Scientist: A phenylalanine sits on one helix of the target, an Ltp family lipoprotein from Nocardioidaceae, with several side chains of an 84-residue minibinder gathered around it.

The target sequence is: MGGSGSDSSGDKEDTTASAQKNTESEKSTEESGTTKTKKKAKTEKAAPKLTKQQQNAVRSAKNYLEFAGFSREGLIRQLSSDAGDGYSDADATAAVDSLDVNWNAEAVESAKNYLDMTGFSCQGLIQQLSSSAGDRYTQKQAEYGAKKAGAC

The starting binder is: SEEEIRAKIKKLRRKIKRRMEKKGEYNEAFEEVFERLEKMAESEDHQDAVKAILAQLMKRLVNGEDLDDFFDQVLKKLKKAQSN

Predicted starting complex, target first:
């Protein structure tokens, strides 16, 4: 019965199997093939787009965020460094960017942690939060964190 | 929670010790800092300070910093907090 196009004709039987079937195999209509694997992350389907390594990196990222404040770049580095967890840069980046994190709130938490250790001037704390030798927040995030934590 | 903090202490202690062995260097303050951190983690009053110290250690470790000055700074702070 060719009509695959018309196979959806009736009703019963069909369907299902047809595909049985059908259905679900990874080949089913995955975006009609007009898309390739390059630079497609933003329209991918949800659940299976992260690899197993990336899913592990997500769990690691969440554990870090529950423990302390991290910037986006700092968290990626924490996951990818040999001195950290050793994920690849790509896997760490994919994991962190899969999370919807309030980076301003993280900057506030980091700023409070610094102030609990020692005193900082407003500009000194902003530099500590934004420096590549420090926490690597953006300048705006560092200013926000230092202000909300009370150093500015 | 205390259990989560202690798990982090043990992990970080192991990672830093491994790095010091790899470089062939050993900081005498390292063991005392971690002994004091373990003890402080038992007290609710000190858990925030312990987390702050651990967070800085994790970050400095991946930034490739020499931790000697930080251990000295931390040990000085911990001794002051625990004198008596």
């Amino acid at each position: 019965m060719g009509g695959s196009g018309s196979d959806s004709s009736g009703d019963k039987e069909d369907t299902t199997a047809s595909a049985q079937k059908n259905t679900e195999s990874e080949k089913s209509t995955e975006e009609s093939g007009t898309t390739k694997t390059k630079k497609k992350a933003k329209t991918e389907k949800a659940a299976p787009k992260l690899t197993k390594q990336q899913q592990n990196a997500v769990r690691s990222a969440k554990n870090y965020l529950e423990f302390a404040g991290f910037s986006r770049e700092g968290l990626i580095r924490q996951l990818s460094s040999d001195a950290g967890d050793g994920y690849s840069d790509a896997d760490a980046t994919a994991a962190v960017d899969s999370l919807d994190v309030n980076w301003n709130a993280e900057a506030v938490e980091s700023a409070k942690n610094y102030l609990d250790m020692t005193g900082f001037s407003c500009q000194g704390l902003i530099q500590q939060l934004s420096s590549s030798a420090g926490d690597r927040y953006t300048q705006k995030q560092a200013e926000y964190g230092a202000k909300k934590a009370g150093a500015c | 929670s205390e259990e989560e903090i202690r798990a982090k202490i043990k992990k970080l202690r192991r990672k830093i010790k491994r790095r010091m062995e790899k470089k062939g260097e050993y900081n005498e303050a390292f063991e005392e800092v971690f002994e004091r951190l373990e003890k402080m983690a038992e007290s609710e009053d000190h858990q925030d300070a312990v987390k702050a110290i651990l967070a800085q250690l994790m970050k400095r470790l991946v930034n490739g910093e020499d931790l000697d000055d930080f251990f000295d700074q931390v040990l000085k702070k911990l001794k002051k907090a625990q004198s008596n």

Colleague: That is target Phe67, which meets binder helices 1 and 3. The structures are computed, and every effect on binding is a model's judgment of the interface, with nothing measured. Each trial mutates the baseline, the best design so far.

Scientist: The first trial makes I5H, K8M and R19E in helix 1. Ile5 grazes target Phe67, Lys8 rests on it and hydrogen-bonds to target Asn63, and Arg19 has no lasting contact. What happens?

Colleague: It comes out ahead in the prediction and becomes the baseline. The binder shifts, with His5 and Met8 against target Phe67 and Glu19 against target Ala83. Better packing may explain the gain, though no single mutation can take the credit.

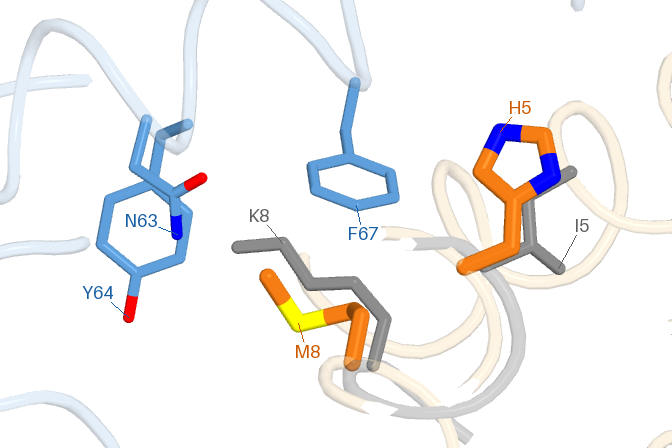
K8M and I5H, old side chains gray and new ones orange, beside target Asn63, Tyr64 and Phe67 in blue. In every panel, a dashed line is a polar contact in that particular model; the text goes by what most predictions agree on, which may be fewer bonds.

Scientist: What about K15T, A52Y and N63E? Lys15 hydrogen-bonds to the target's Gly84 backbone, Ala52's backbone to target Asn113, and binder Asn63 to target Arg77.

Colleague: They are predicted to weaken binding greatly. Tyr52 meets target Tyr114 and Met117, and Glu63 pairs with target Arg77 and Arg136, but Thr15 only skims target Ala83. Losing the Gly84 bond and packing elsewhere may outweigh the additions.

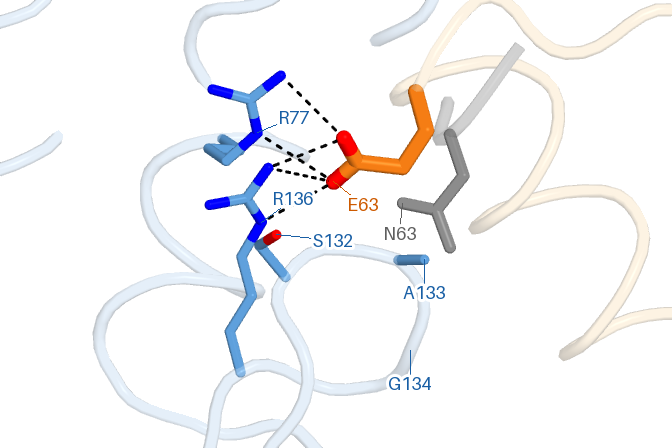
N63E with target Arg77 and Arg136.

Scientist: And E4M, K11N and K77Q? Glu4 lies near the like-charged target Glu66, Lys11 forms a salt bridge with target Asp85, and Lys77 contacts target Asp116 and Met117.

Colleague: The prediction is about level, so the baseline stays. Met4 lies against target Glu66 and Phe67, Gln77 bonds to the target's Met117 backbone, and Asn11 has no stable partner. Relieved repulsion may offset the lost salt bridge.

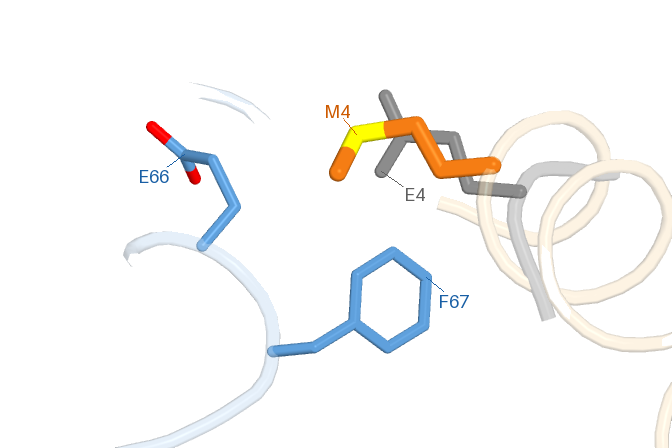
E4M with target Glu66 and Phe67.

Scientist: How does K59H fare? In helix 3, Lys59 touches the target's Phe70, hydrogen-bonds to its Gly69 backbone and Ser110, and pairs with its Asp135.

Colleague: It underperforms badly in silico, and the binder cannot be placed reliably. Histidine, shorter and mostly neutral, probably cannot replace the charged tip that links those polar partners.

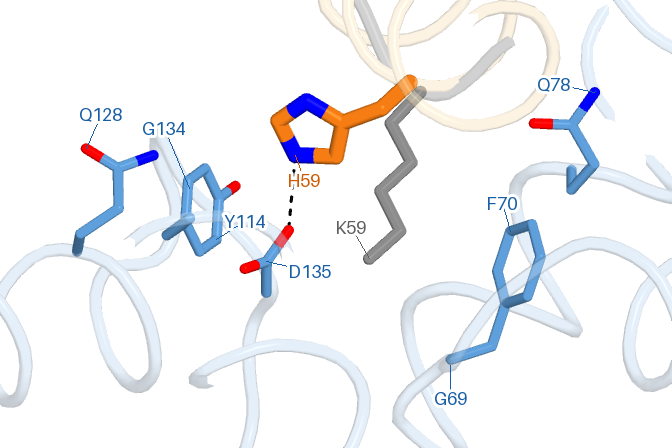
K59H with target Gly69, Phe70 and Asp135.

Scientist: Next come M8I, K15Y and L61I. The old residues contact target Phe67, Gly84 and Ala83, respectively.

Colleague: This comes out far behind in the prediction. Ile8 still meets target Phe67, and Tyr15 and Ile61 both meet target Ala83, but the binder shifts. The missing Gly84 bond and lost packing on target Ala68 and Phe70 may be responsible.

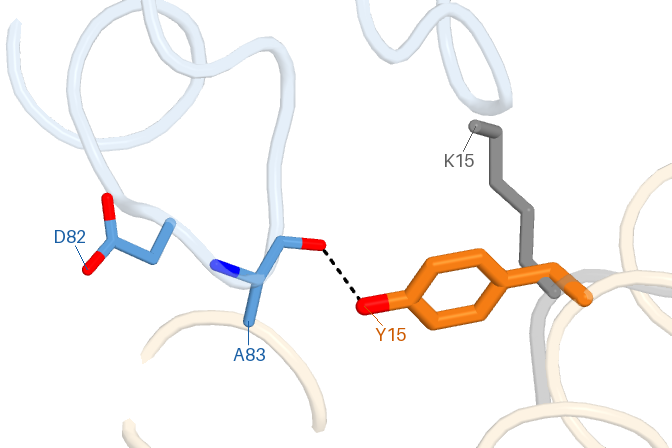
K15Y near target Asp82 and Ala83, with the old binder overlaid on the new pose.

Scientist: What of H5V, M8F and N63D? His5 and Met8 lean on target Phe67, while binder Asn63 bonds to target Arg77.

Colleague: Predicted binding weakens sharply. Val5 and Phe8 keep target Phe67, Phe8 adds target Tyr64, and Asp63 forms a salt bridge with Arg77. The cost may lie elsewhere, as binder Met58 leaves Phe67 and Lys59 loses target Ser110.

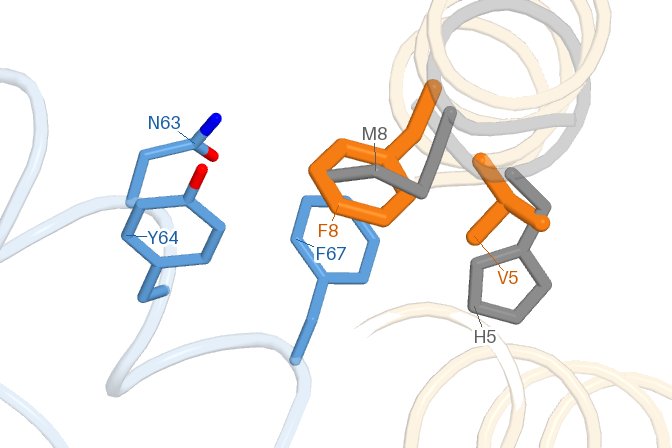
M8F and H5V with target Asn63, Tyr64 and Phe67.

Scientist: Then K11L, Q56L and Q73M? Lys11 pairs with target Asp85, Gln56 bonds to target Asn113 and touches Tyr114, and Gln73 bonds to the target's Met117 backbone.

Colleague: The set underperforms in silico. Leu56 packs against target Tyr114 and Met117, and Met73 against target Thr118, while Leu11 finds no regular partner. The nonpolar contacts apparently do not repay the lost polar ones.

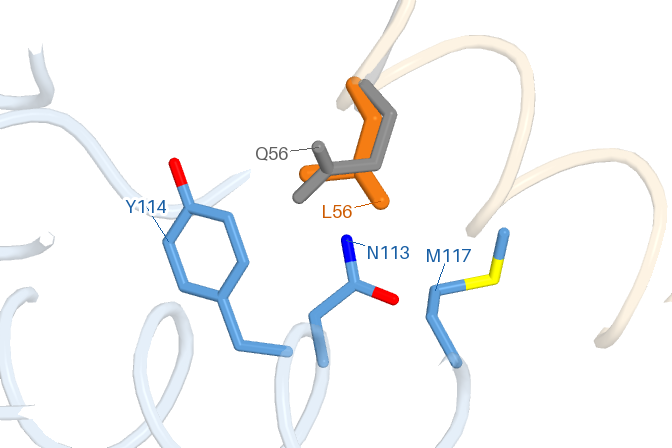
Q56L with target Asn113, Tyr114 and Met117.

Scientist: What does E65D do? Glu65, in a binder loop, just brushes target Ala133.

Colleague: Predicted binding is essentially unchanged, and the mutation is not kept. Asp65 makes no persistent contact, so there was probably little to lose.

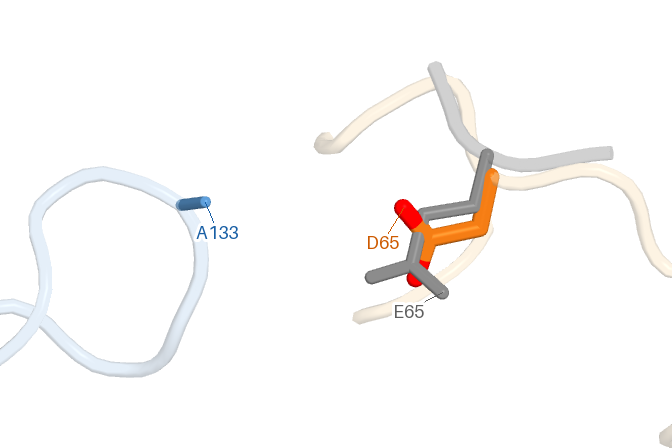
E65D with target Ala133.

Scientist: And E19Y, where Glu19 rests against target Ala83?

Colleague: It comes out behind in the prediction. Tyr19 does not settle on the target, and binder Met58 loses its contacts with target Phe70 and Gln78. The ring may subtly disturb how the helices sit.

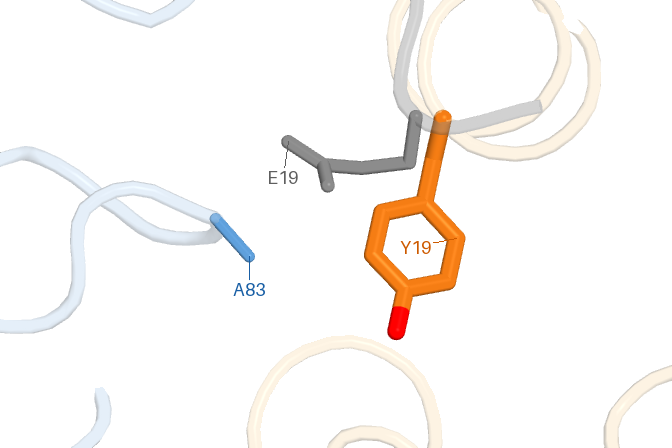
E19Y with target Ala83.

Scientist: Consider M8R, K15R and K51H. Met8 and Lys51 touch target Phe67, while Lys15 and Lys51 bond to the target backbone at Gly84 and Glu66, respectively.

Colleague: They are predicted to weaken binding severely. No dependable arrangement emerges, so contacts cannot say which mutation is responsible.

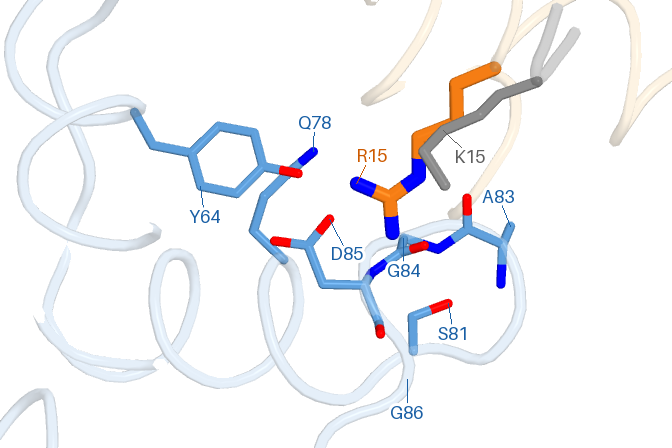
K15R near target Gly84 and Asp85, with the variant overlaid on the earlier design's pose.

Scientist: How about K51R, V62N and N63A? Lys51 contacts target Glu66 and Phe67, Val62 nestles among target Arg77, Gln78 and Ser81, and binder Asn63 bonds to that arginine.

Colleague: The trial falls far behind in the prediction, leaving the binder's position uncertain. Polar asparagine may suit the valine's niche poorly, but that mutation is not isolated.

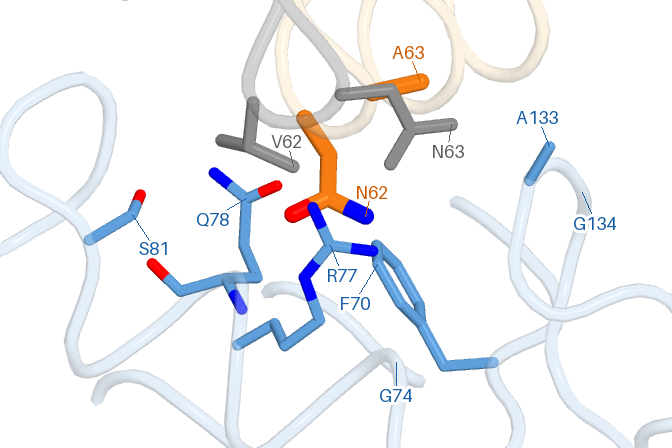
V62N and N63A with target Arg77, Gln78 and Ser81.

Scientist: What follows from E4Y, Q73A and K77H? Glu4 is near target Glu66, and helix 4's Gln73 and Lys77 bond to the target backbone at Met117 and Asp116.

Colleague: They underperform heavily in silico. Tyr4 reaches target Phe67, but binder Met8 loses it. Ala73 has no stable contact and His77 only grazes target Met117, so a looser helix 4 may contribute.

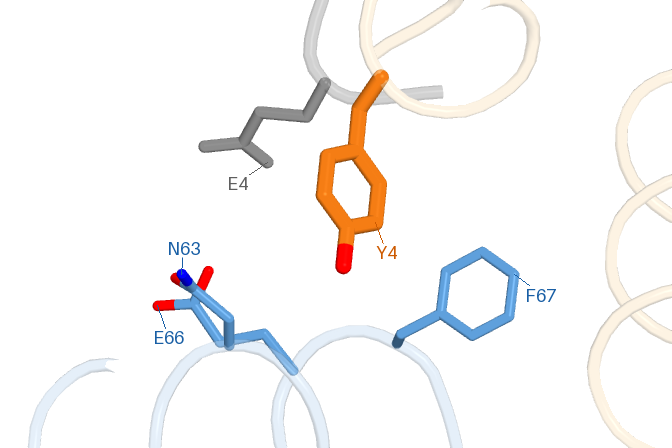
E4Y with target Asn63, Glu66 and Phe67.

Scientist: And H5Y? His5 lies against target Phe67.

Colleague: It is predicted to strengthen binding and becomes the baseline. Tyr5 stays on Phe67, while Met8 gains packing on target Tyr64 and Lys15 on target Gly84. Binder Ile53 and Met58 lose target Met117 and Phe67, respectively, but the larger ring plausibly seats helix 1 better.

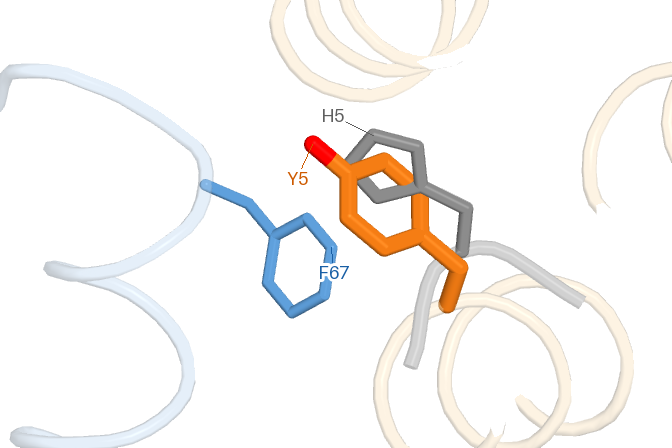
H5Y with target Phe67.

Scientist: What about M58I? Met58 touches target Tyr64 and Phe70, and its backbone bonds to target Gln78.

Colleague: It comes out far behind in the prediction. Ile58 meets target Phe67 instead, Lys11 loses target Tyr64 and Asp85, and Lys51 loses target Glu66. A branched side chain may fit here less well than flexible methionine.

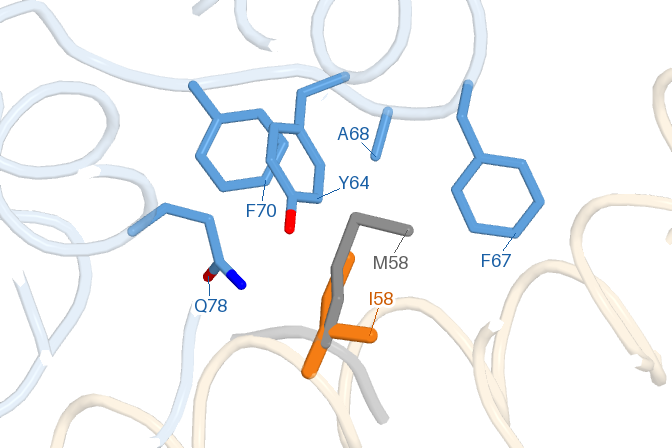
M58I with target Tyr64, Phe67, Phe70 and Gln78.

Scientist: Now M58I comes with Q56F and K76E. Met58 starts with those same contacts, Gln56 bonds to target Asn113 and touches Tyr114 and Met117, and Lys76 has no regular partner.

Colleague: Predicted binding weakens greatly. Phe56 keeps the packing without the hydrogen bond, and Glu76 stays unengaged. Here Ile58 retains methionine's contacts, so their loss cannot explain both results. Both trials do lose the bond from Lys51 to target Glu66, which may matter.

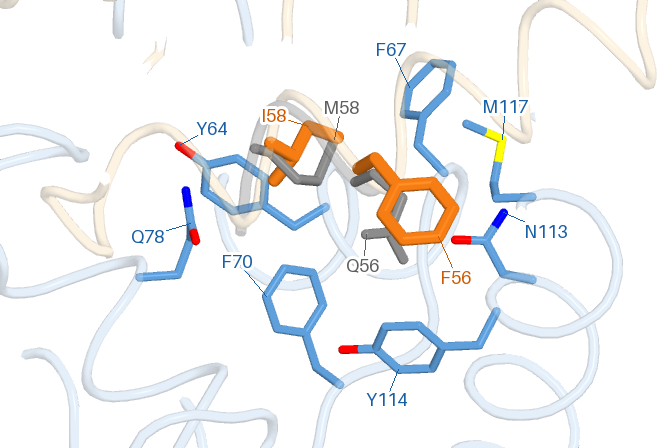
M58I and Q56F near target Tyr64, Phe70, Asn113 and Tyr114, with the old binder overlaid on the new pose.

Scientist: How does L61V do? Leu61 sits against target Ala83.

Colleague: It underperforms by a wide margin in silico. Val61 scarcely reaches Ala83, the binder shifts, and Lys11 loses its bond to target Tyr64. Leucine's length and shape probably help set the binder's position.

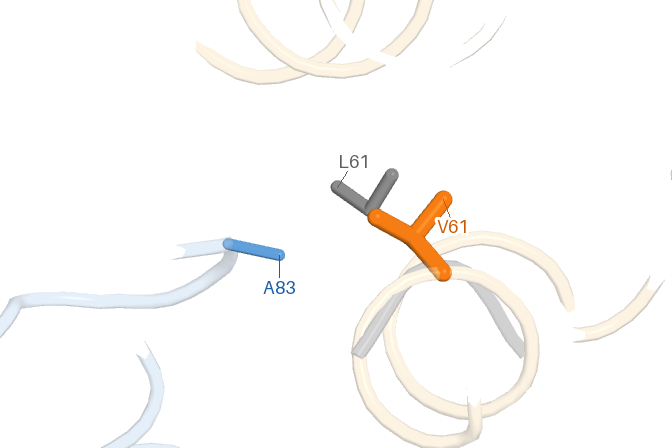
L61V near target Ala83, with the old binder overlaid on the new pose.

Scientist: And A55P, K59Y and K77M? Ala55 touches target Ala68, Lys59 holds its network around target Asp135, and Lys77 now only skims target Asp116 and Met117.

Colleague: They come out far behind in the prediction, with no trustworthy placement. Proline may distort helix 3, and tyrosine lacks lysine's charge, but the effects cannot be separated.

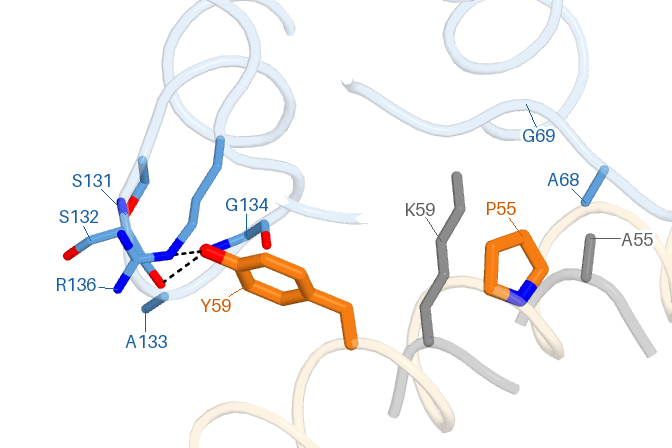
K59Y and A55P with target Ala68, Gly69 and Gly134.

Scientist: Which design is best overall?

Colleague: The one carrying I5Y, K8M and R19E relative to the start, which it far outperforms in silico, with a confidently predicted interface.

Its sequence is: SEEEYRAMIKKLRRKIKREMEKKGEYNEAFEEVFERLEKMAESEDHQDAVKAILAQLMKRLVNGEDLDDFFDQVLKKLKKAQSN

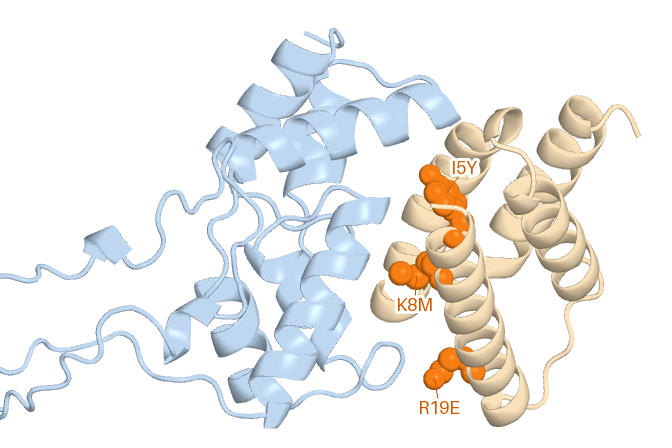
The final complex, target pale blue and binder pale orange, with side chains that differ from the start as orange spheres.

Scientist: So what does this target want from a binder?

Colleague: The predictions favor aromatic and flexible nonpolar side chains around target Phe67 and Tyr64, supplied by binder Tyr5, Met8, Leu54 and Met58. Along helix 3, they favor Lys59 reaching target Gly69, Ser110 and Asp135, and Leu61 against target Ala83. Single mutations support Tyr5, Met58, Lys59 and Leu61, as well as glutamate over tyrosine at binder position 19.

Combined mutations suggest, less firmly, keeping small Ala55, nonpolar Val62, and the hydrogen bonds of binder Lys11, Lys15, Lys51 and Gln56. The predictions argue against rings at binder position 59, beta-branched residues at 58 and 61, and giving up established polar contacts for extra nonpolar bulk.